# Design review: a nanobody against ribosomal protein L7ae

The target is 50S ribosomal protein L7ae from a Bacillota bacterium.

Target sequence: MSYLNMLGLAQAAGAVVAGEGAVEAALRKSRVRLLLLASDASSNTTKRFRNLARRFQVPLLVIPASKDELGKCIGKGMRAVVGLTRHEFARLIEQGVQHEERAKTL

Starting nanobody, numbered sequentially along its chain: QVQLVETGGGLVQPGGSLKLSCAASGSISSAIITGWYRQAPGKQRELVATMTIDGDTASEDSVKGRFTISRDNAKNTVYLQMNSLKPEDTAVYYCNAIYLRGGVREYWGQGTQVTVSS

This is the structural model for those sequences.
Amino acid sequence: MSYLNMLGLAQAAGAVVAGEGAVEAALRKSRVRLLLLASDASSNTTKRFRNLARRFQVPLLVIPASKDELGKCIGKGMRAVVGLTRHEFARLIEQGVQHEERAKTL
Amino acid sequence: QVQLVETGGGLVQPGGSLKLSCAASGSISSAIITGWYRQAPGKQRELVATMTIDGDTASEDSVKGRFTISRDNAKNTVYLQMNSLKPEDTAVYYCNAIYLRGGVREYWGQGTQVTVSS
Repeated sequence: MSYLNMLGLAQAAGAVVAGEGAVEAALRKSRVRLLLLASDASSNTTKRFRNLARRFQVPLLVIPASKDELGKCIGKGMRAVVGLTRHEFARLIEQGVQHEERAKTL
Repeated sequence: QVQLVETGGGLVQPGGSLKLSCAASGSISSAIITGWYRQAPGKQRELVATMTIDGDTASEDSVKGRFTISRDNAKNTVYLQMNSLKPEDTAVYYCNAIYLRGGVREYWGQGTQVTVSS
């Protein structure tokens, strides 16, 4: 299963927070286990969420998916950032991204 | 309503192996996520290993290479094979399953004790 399909499962299970405002609010409530940034997120968004990830000590991963692809996999419009709120989905998606990165370099 | 019952826990020496079983009263093949968690005395429950409906798996770094999650859909059972056990693995181990049935339905077993001591 692709990491984007795993994101779709996570969304169906209520384990995804999407969008800059919602993700920041969830970070401040200590609900986020992994941050994902789209590859084409703006420099301002990227800087903002790198700072937030560092402040709240949450791992952040820039994924190959565009904002359009990231939004689509969770049934929404374009999204630059999402947060995973359950550790099991965070682990599965992190592993899935790493697996696809290795497959491209072979 | 799904019931989950863990078995296979016990006392084992360091370096030993155990295989935990989690029998489900309903179809395990329709669970979107199944997994094993553990809780040591005075600590929070933590994820050990998890599996998606398609059989993709992940495990925590502390158990990677030593523990393997698997399932047998015909027996409605999820397993945790635990090898190279350490005293730090001593905990109550819980089975978990998540379903989508008119909403998110999450079920937990009552747990089985694993004790690793010389």

All structures and effects on binding are computed predictions, not measurements.

## 1. V104F

Val104 in the binder's CDR3 rests against target Ala13. Binding is modelled for V104F, which hurts it, so the starting design remains the parent, the design on which the next variant is built. Phe104 still meets only Ala13, while binder Glu60 loses its hold on target His87. The ring may shift the binder without adding useful contact.

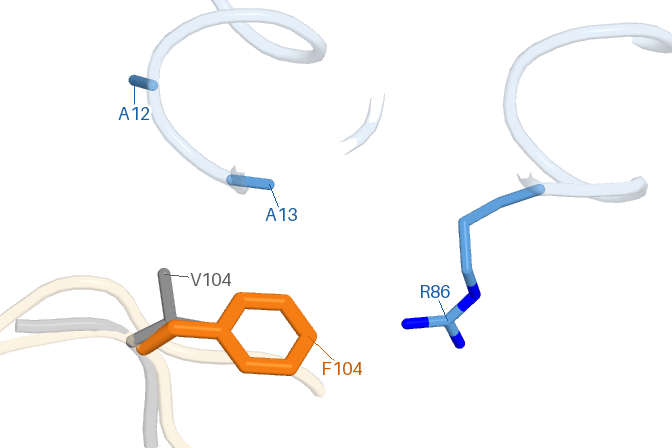
V104F beside target Ala12, Ala13 and Arg86, with the old side chain gray, the new one orange and target residues blue. These views use one predicted model apiece and draw its polar contacts as dashes; the text goes by what most predictions agree on, which may be fewer bonds.

## 2. I53L and D54N

Here I53L and D54N are examined in CDR2, where Ile53 grazes target Met1 and Asp54 lies against it. Predicted binding is greatly diminished. The variant cannot be placed reliably on the target, and the effects of the two substitutions cannot be separated.

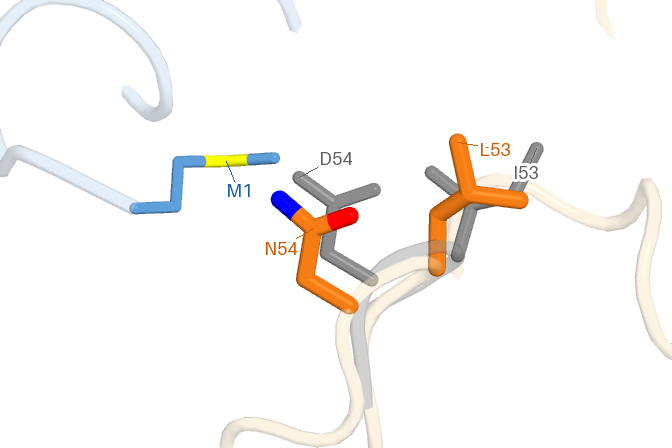
I53L and D54N beside target Met1.

## 3. I98M

Ile98 in CDR3 only brushes target Arg86 and Glu88. Against the parent, I98M is predicted to give a better binder, and it is carried forward. Met98 extends these light contacts to target Ala13 and Phe89, and binder Thr52 gains contact with target Leu9. A flexible, unbranched chain probably fits this space better.

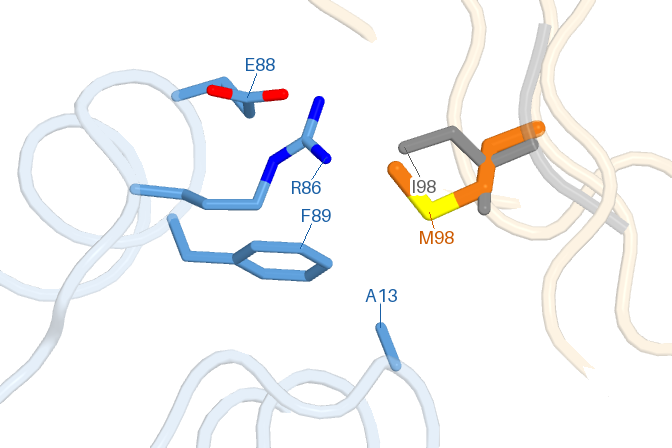
I98M among target Ala13, Arg86, Glu88 and Phe89.

## 4. L100M

Leu100 in CDR3 sits against target Ala12. Binding is computed for L100M, which hurts it badly. Met100 hardly reaches Ala12, and although binder Met98 gains contact with target Glu88, CDR2 loses packing against target Met6, Leu9 and Glu88. Leucine's branched tip may be what seats the loop on this helix.

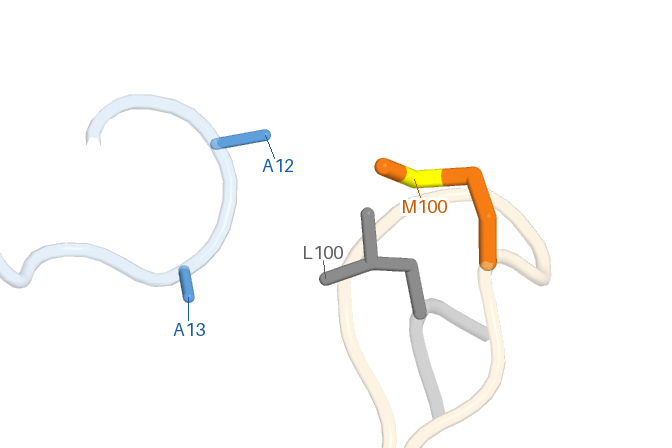
L100M beside target Ala12 and Ala13.

## 5. T57H

This variant examines T57H in CDR2, where Thr57 lightly touches target Leu92 and Gln95. Predicted binding is essentially unaffected, and the parent stays. His57 makes a backbone hydrogen bond to Gln95, while binder Thr52 loses target Leu9. A backbone bond does not require histidine, which may explain the lack of benefit.

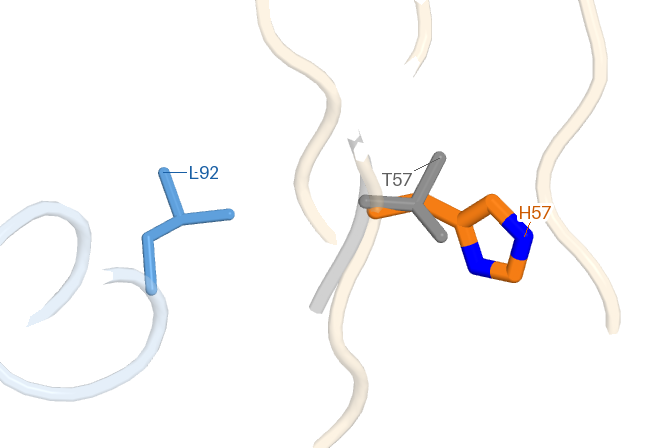
T57H beside target Leu92.

## 6. I33L

Ile33 in CDR1 packs against target Phe89. I33L is predicted to make a better binder, which becomes the parent. Leu33 keeps the Phe89 contact, and binder Tyr37 replaces Thr50 in packing against target Glu88. Binder Thr52 and Glu60 lose packing with target Leu9 and Arg91, respectively. Moving the side-chain branch may let the surfaces settle together better, though the contacts show no obvious net gain.

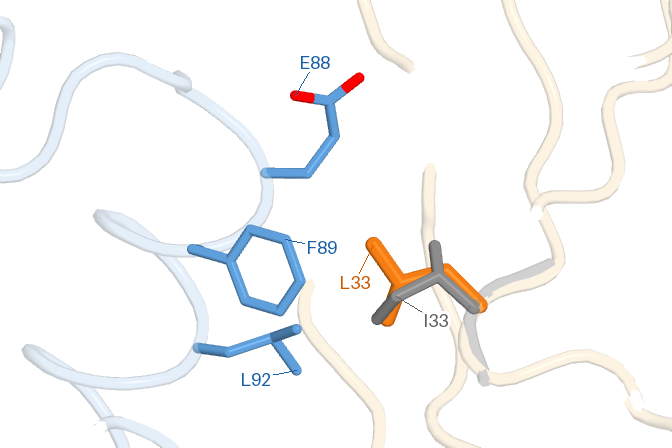
I33L among target Glu88, Phe89 and Leu92.

## 7. D54E

Binder Asp54 lies against target Met1. Binding is modelled for D54E, which neither helps nor hurts appreciably and is not kept. Glu54 preserves both the charge and the contact, suggesting room for a longer acid at the target's N-terminus.

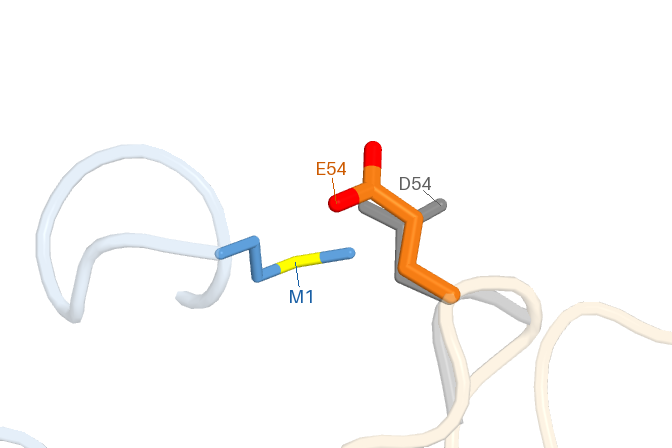
D54E beside target Met1.

## 8. T57S and M98W

Here T57S and M98W are examined together. In the current parent, the Thr57 backbone hydrogen-bonds to target Gln95, and Met98 rests on target Phe89. Expected binding is sharply diminished, and no dependable binding arrangement emerges. Tryptophan may be too bulky for position 98, but this variant does not isolate it.

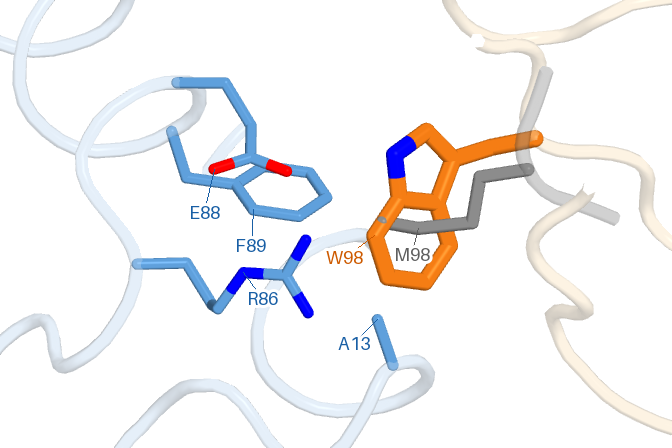
M98W among target Ala13, Arg86, Glu88 and Phe89.

## 9. E106M

Glu106 in CDR3 forms a salt bridge with target Arg86, while lying near the like charge of target Glu88. Against the parent, E106M is predicted to leave a far poorer binder. Its placement on the target becomes uncertain. Losing the salt bridge probably costs more than relieving the repulsion gains.

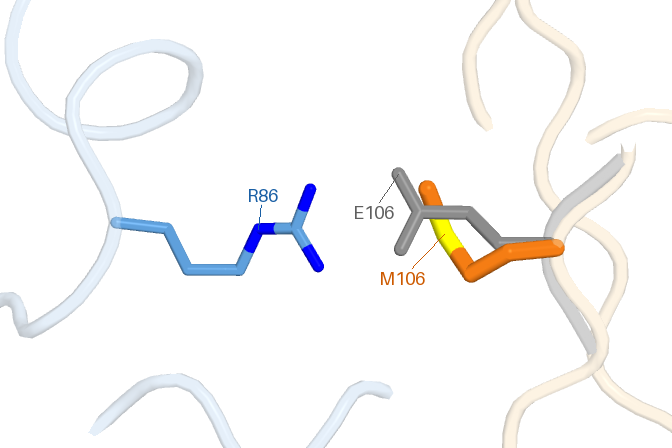
E106M laid onto the parent's pose, beside target Arg86.

## 10. I32L

Ile32 in CDR1 contacts target Leu9. Binding is computed for I32L, which hurts it severely. Leu32 still meets Leu9 and no other contact changes, so the contacts do not explain the loss.

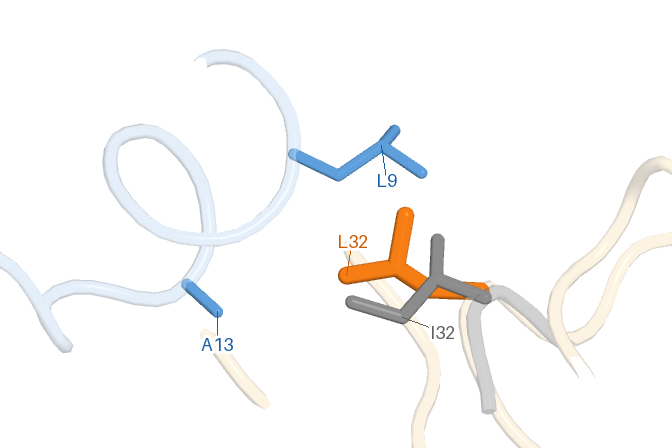
I32L beside target Leu9 and Ala13.

## 11. I32V

I32V shortens the same binder isoleucine that lies against target Leu9. Predicted binding is diminished by it. Val32 retains that contact, and binder Asp54 gains a hydrogen bond to the target Met1 backbone. However, binder Tyr37 and Asp56 lose packing with target Glu88 and Met6, respectively. With leucine also disfavored, both the size and the shape of isoleucine seem to matter.

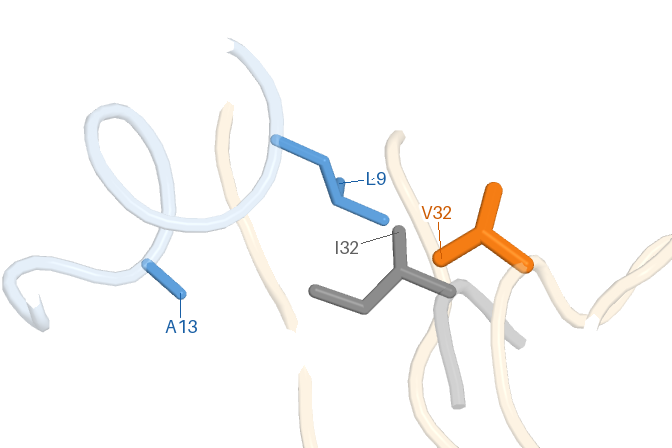
I32V beside target Leu9 and Ala13.

## 12. T50A

Thr50 in CDR2 sits against target Leu92. T50A is expected to give a poorer binder than the parent. Ala50 scarcely reaches Leu92, and a new contact between binder Leu33 and target Glu88 does not compensate. The smaller side chain likely leaves a gap.

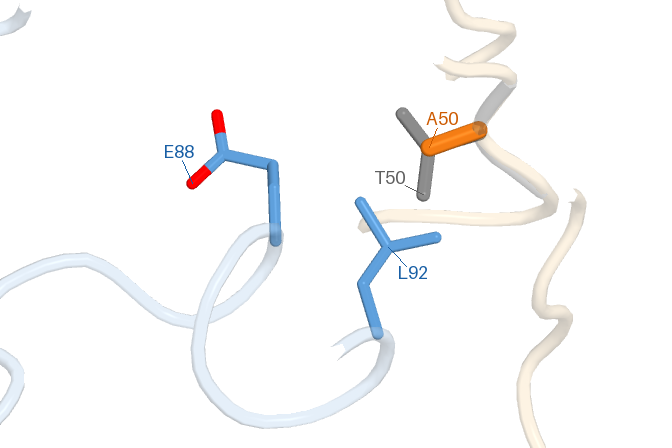
T50A beside target Glu88 and Leu92.

## 13. D54N and M98I

Binder Asp54 contacts target Met1, and binder Met98 contacts target Phe89. Binding is modelled for D54N with M98I, which together hurt it greatly. No reliable complex is obtained. Both substitutions are suspects: M98I undoes an earlier gain, and D54N, which removes a negative charge, was also part of variant 2.

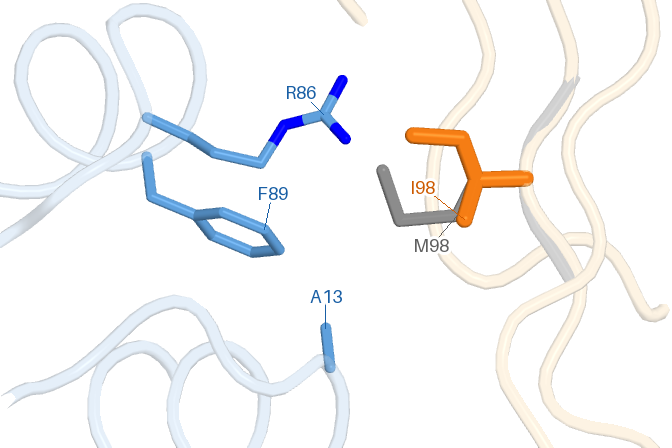
M98I laid onto the parent's pose, among target Ala13, Arg86 and Phe89.

## 14. M98Y

Here M98Y is examined, replacing the binder methionine that rests on target Phe89. Predicted binding is strongly diminished. Yet Tyr98 packs against target Arg86, Glu88 and Phe89 and hydrogen-bonds to the first two, while binder Leu33 and Thr50 also gain contacts. The cost appears farther away, where binder Asp56 and Ala58 lose target Met6 and Arg91, and binder Glu60 loses its hydrogen bond to target His87. The rigid ring may win local contacts by prying the CDR2 side away.

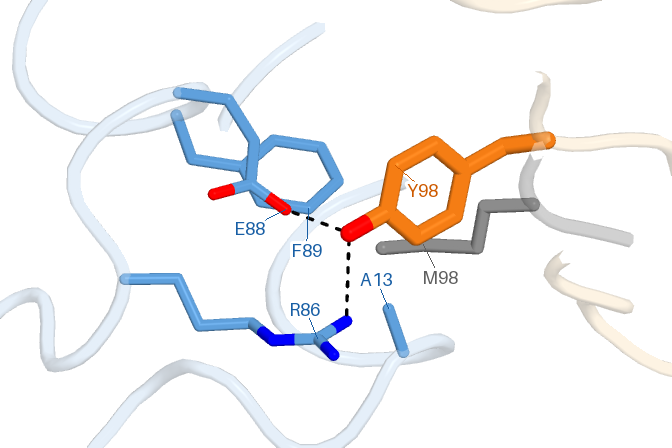
M98Y among target Ala13, Arg86, Glu88 and Phe89.

## 15. D56E

Asp56 in CDR2 hydrogen-bonds to the backbone of target Met1 and packs against target Met1 and Met6. Against the parent, D56E is predicted to leave a poorer binder. Glu56 only skims target Met1, Met6 and Leu92. Binder Ala58 loses target Arg91, and packing against target Glu88 passes from binder Tyr37 to Leu33. The extra methylene probably carries the carboxylate out of hydrogen-bonding position.

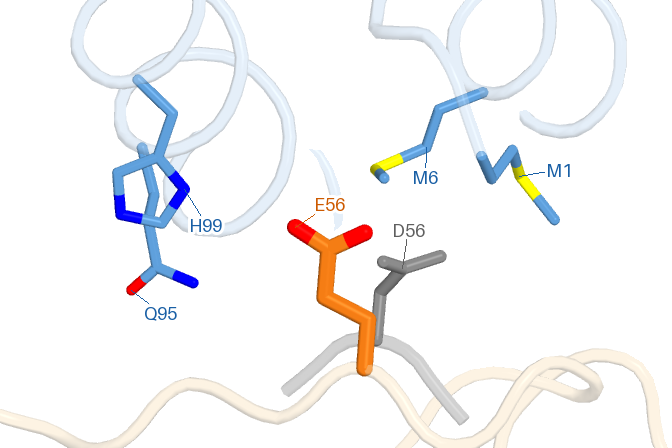
D56E among target Met1, Met6, Gln95 and His99.

## 16. E106I

Binder Glu106 pairs with target Arg86, close to target Glu88. Binding is computed for E106I, which hurts it badly. As with methionine, the binder finds no convincing position on the target. Two differently shaped hydrophobic residues fare alike, which suggests that the missing charge is the cause.

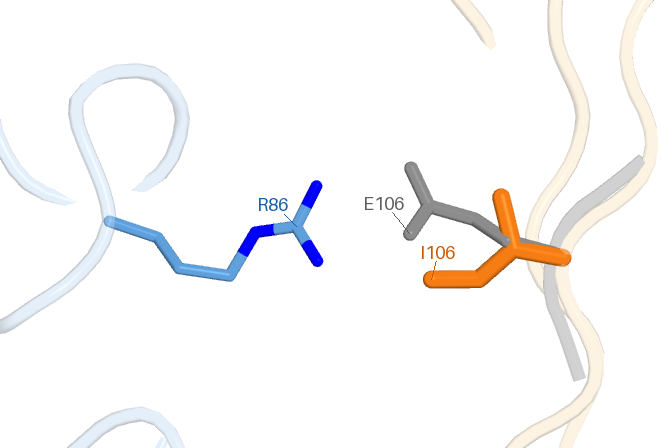
E106I laid onto the parent's pose, beside target Arg86.

## 17. D56E and A58L

This variant combines D56E and A58L in CDR2, where Asp56 engages target Met1 and Met6, and Ala58 lies against target Arg91 and Leu92. Predicted binding is enhanced, and both substitutions are carried forward.

Leu58 keeps alanine's contacts and extends along the helix to target Gln95, while Glu56 makes only glancing contact. Binder Leu33 gains target Leu92, binder Thr52 gains target Met6, and binder Asp54 hydrogen-bonds to the target Met1 backbone. The backbone bond from binder Ser59 to target Arg91 is lost. Because D56E alone is unfavorable in the same parent, the gain likely comes from leucine covering more of the helix.

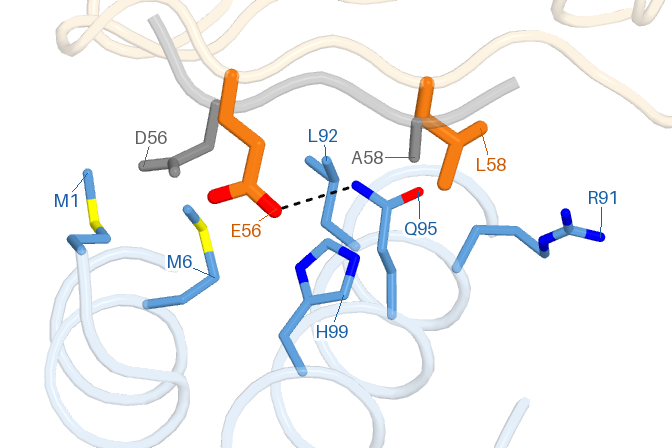
D56E and A58L among target Met1, Met6, Arg91, Leu92, Gln95 and His99.

## 18. L33Y and S59D

Binder Leu33 packs against target Phe89 and Leu92, and Ser59 in CDR2 grazes target Arg91. Together, L33Y and S59D are predicted to leave a far poorer binder. Tyr33 trades Phe89 for target Glu88, and Asp59 forms no salt bridge with Arg91. Binder Leu100 loses target Ala12 to binder Val104, and binder Ile32 regains target Leu9. The larger ring may displace the loops, but neither substitution is tested alone.

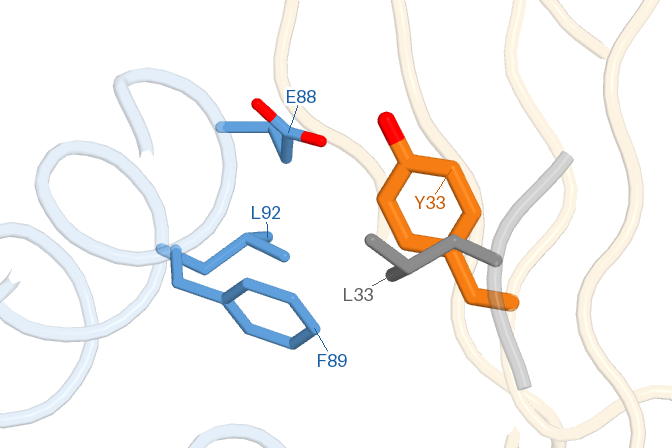
L33Y among target Glu88, Phe89 and Leu92.

## The final design and what the target wants

The best design is variant 17, which carries I33L, D56E, A58L and I98M. It is predicted to bind far better than the starting nanobody, with a confidently modelled interface.

Final sequence: QVQLVETGGGLVQPGGSLKLSCAASGSISSAILTGWYRQAPGKQRELVATMTIDGETLSEDSVKGRFTISRDNAKNTVYLQMNSLKPEDTAVYYCNAMYLRGGVREYWGQGTQVTVSS

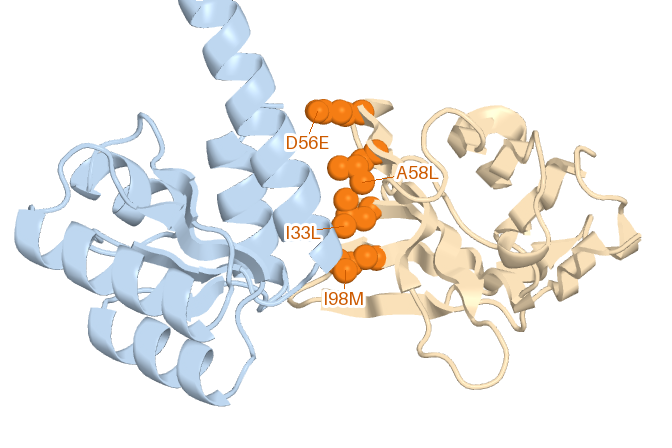
The final complex, with the target pale blue, the binder pale orange and side chains that differ from the start as orange spheres.

The predictions favor medium-sized, nonaromatic hydrophobic side chains against the target's helices. Binder Leu33 and Met98 cover target Phe89, binder Leu58 spans target Arg91, Leu92 and Gln95, and binder Leu100 and Val104 cover the patch at target Ala12 and Ala13. Shape matters as well, since the binder does better with leucine at 33 but isoleucine at 32, and with threonine over alanine at 50.

Around this core, the models favor acidic partners for the target's basic residues, most clearly binder Glu106 for target Arg86. Framework Tyr37, Glu60 and Asp61 make polar contacts with target Glu88, His87 and Arg91, respectively, though no substitution tests them. Either acid serves at binder position 54, beside target Met1.

The predictions argue against hydrophobic replacements for Glu106, methionine at 100 and D56E on its own. Every variant with D54N, or with an aromatic ring at 33, 98 or 104, also fares worse, although only M98Y and V104F are isolated. Extra contacts at one position are worth having only if the rest of the interface stays seated.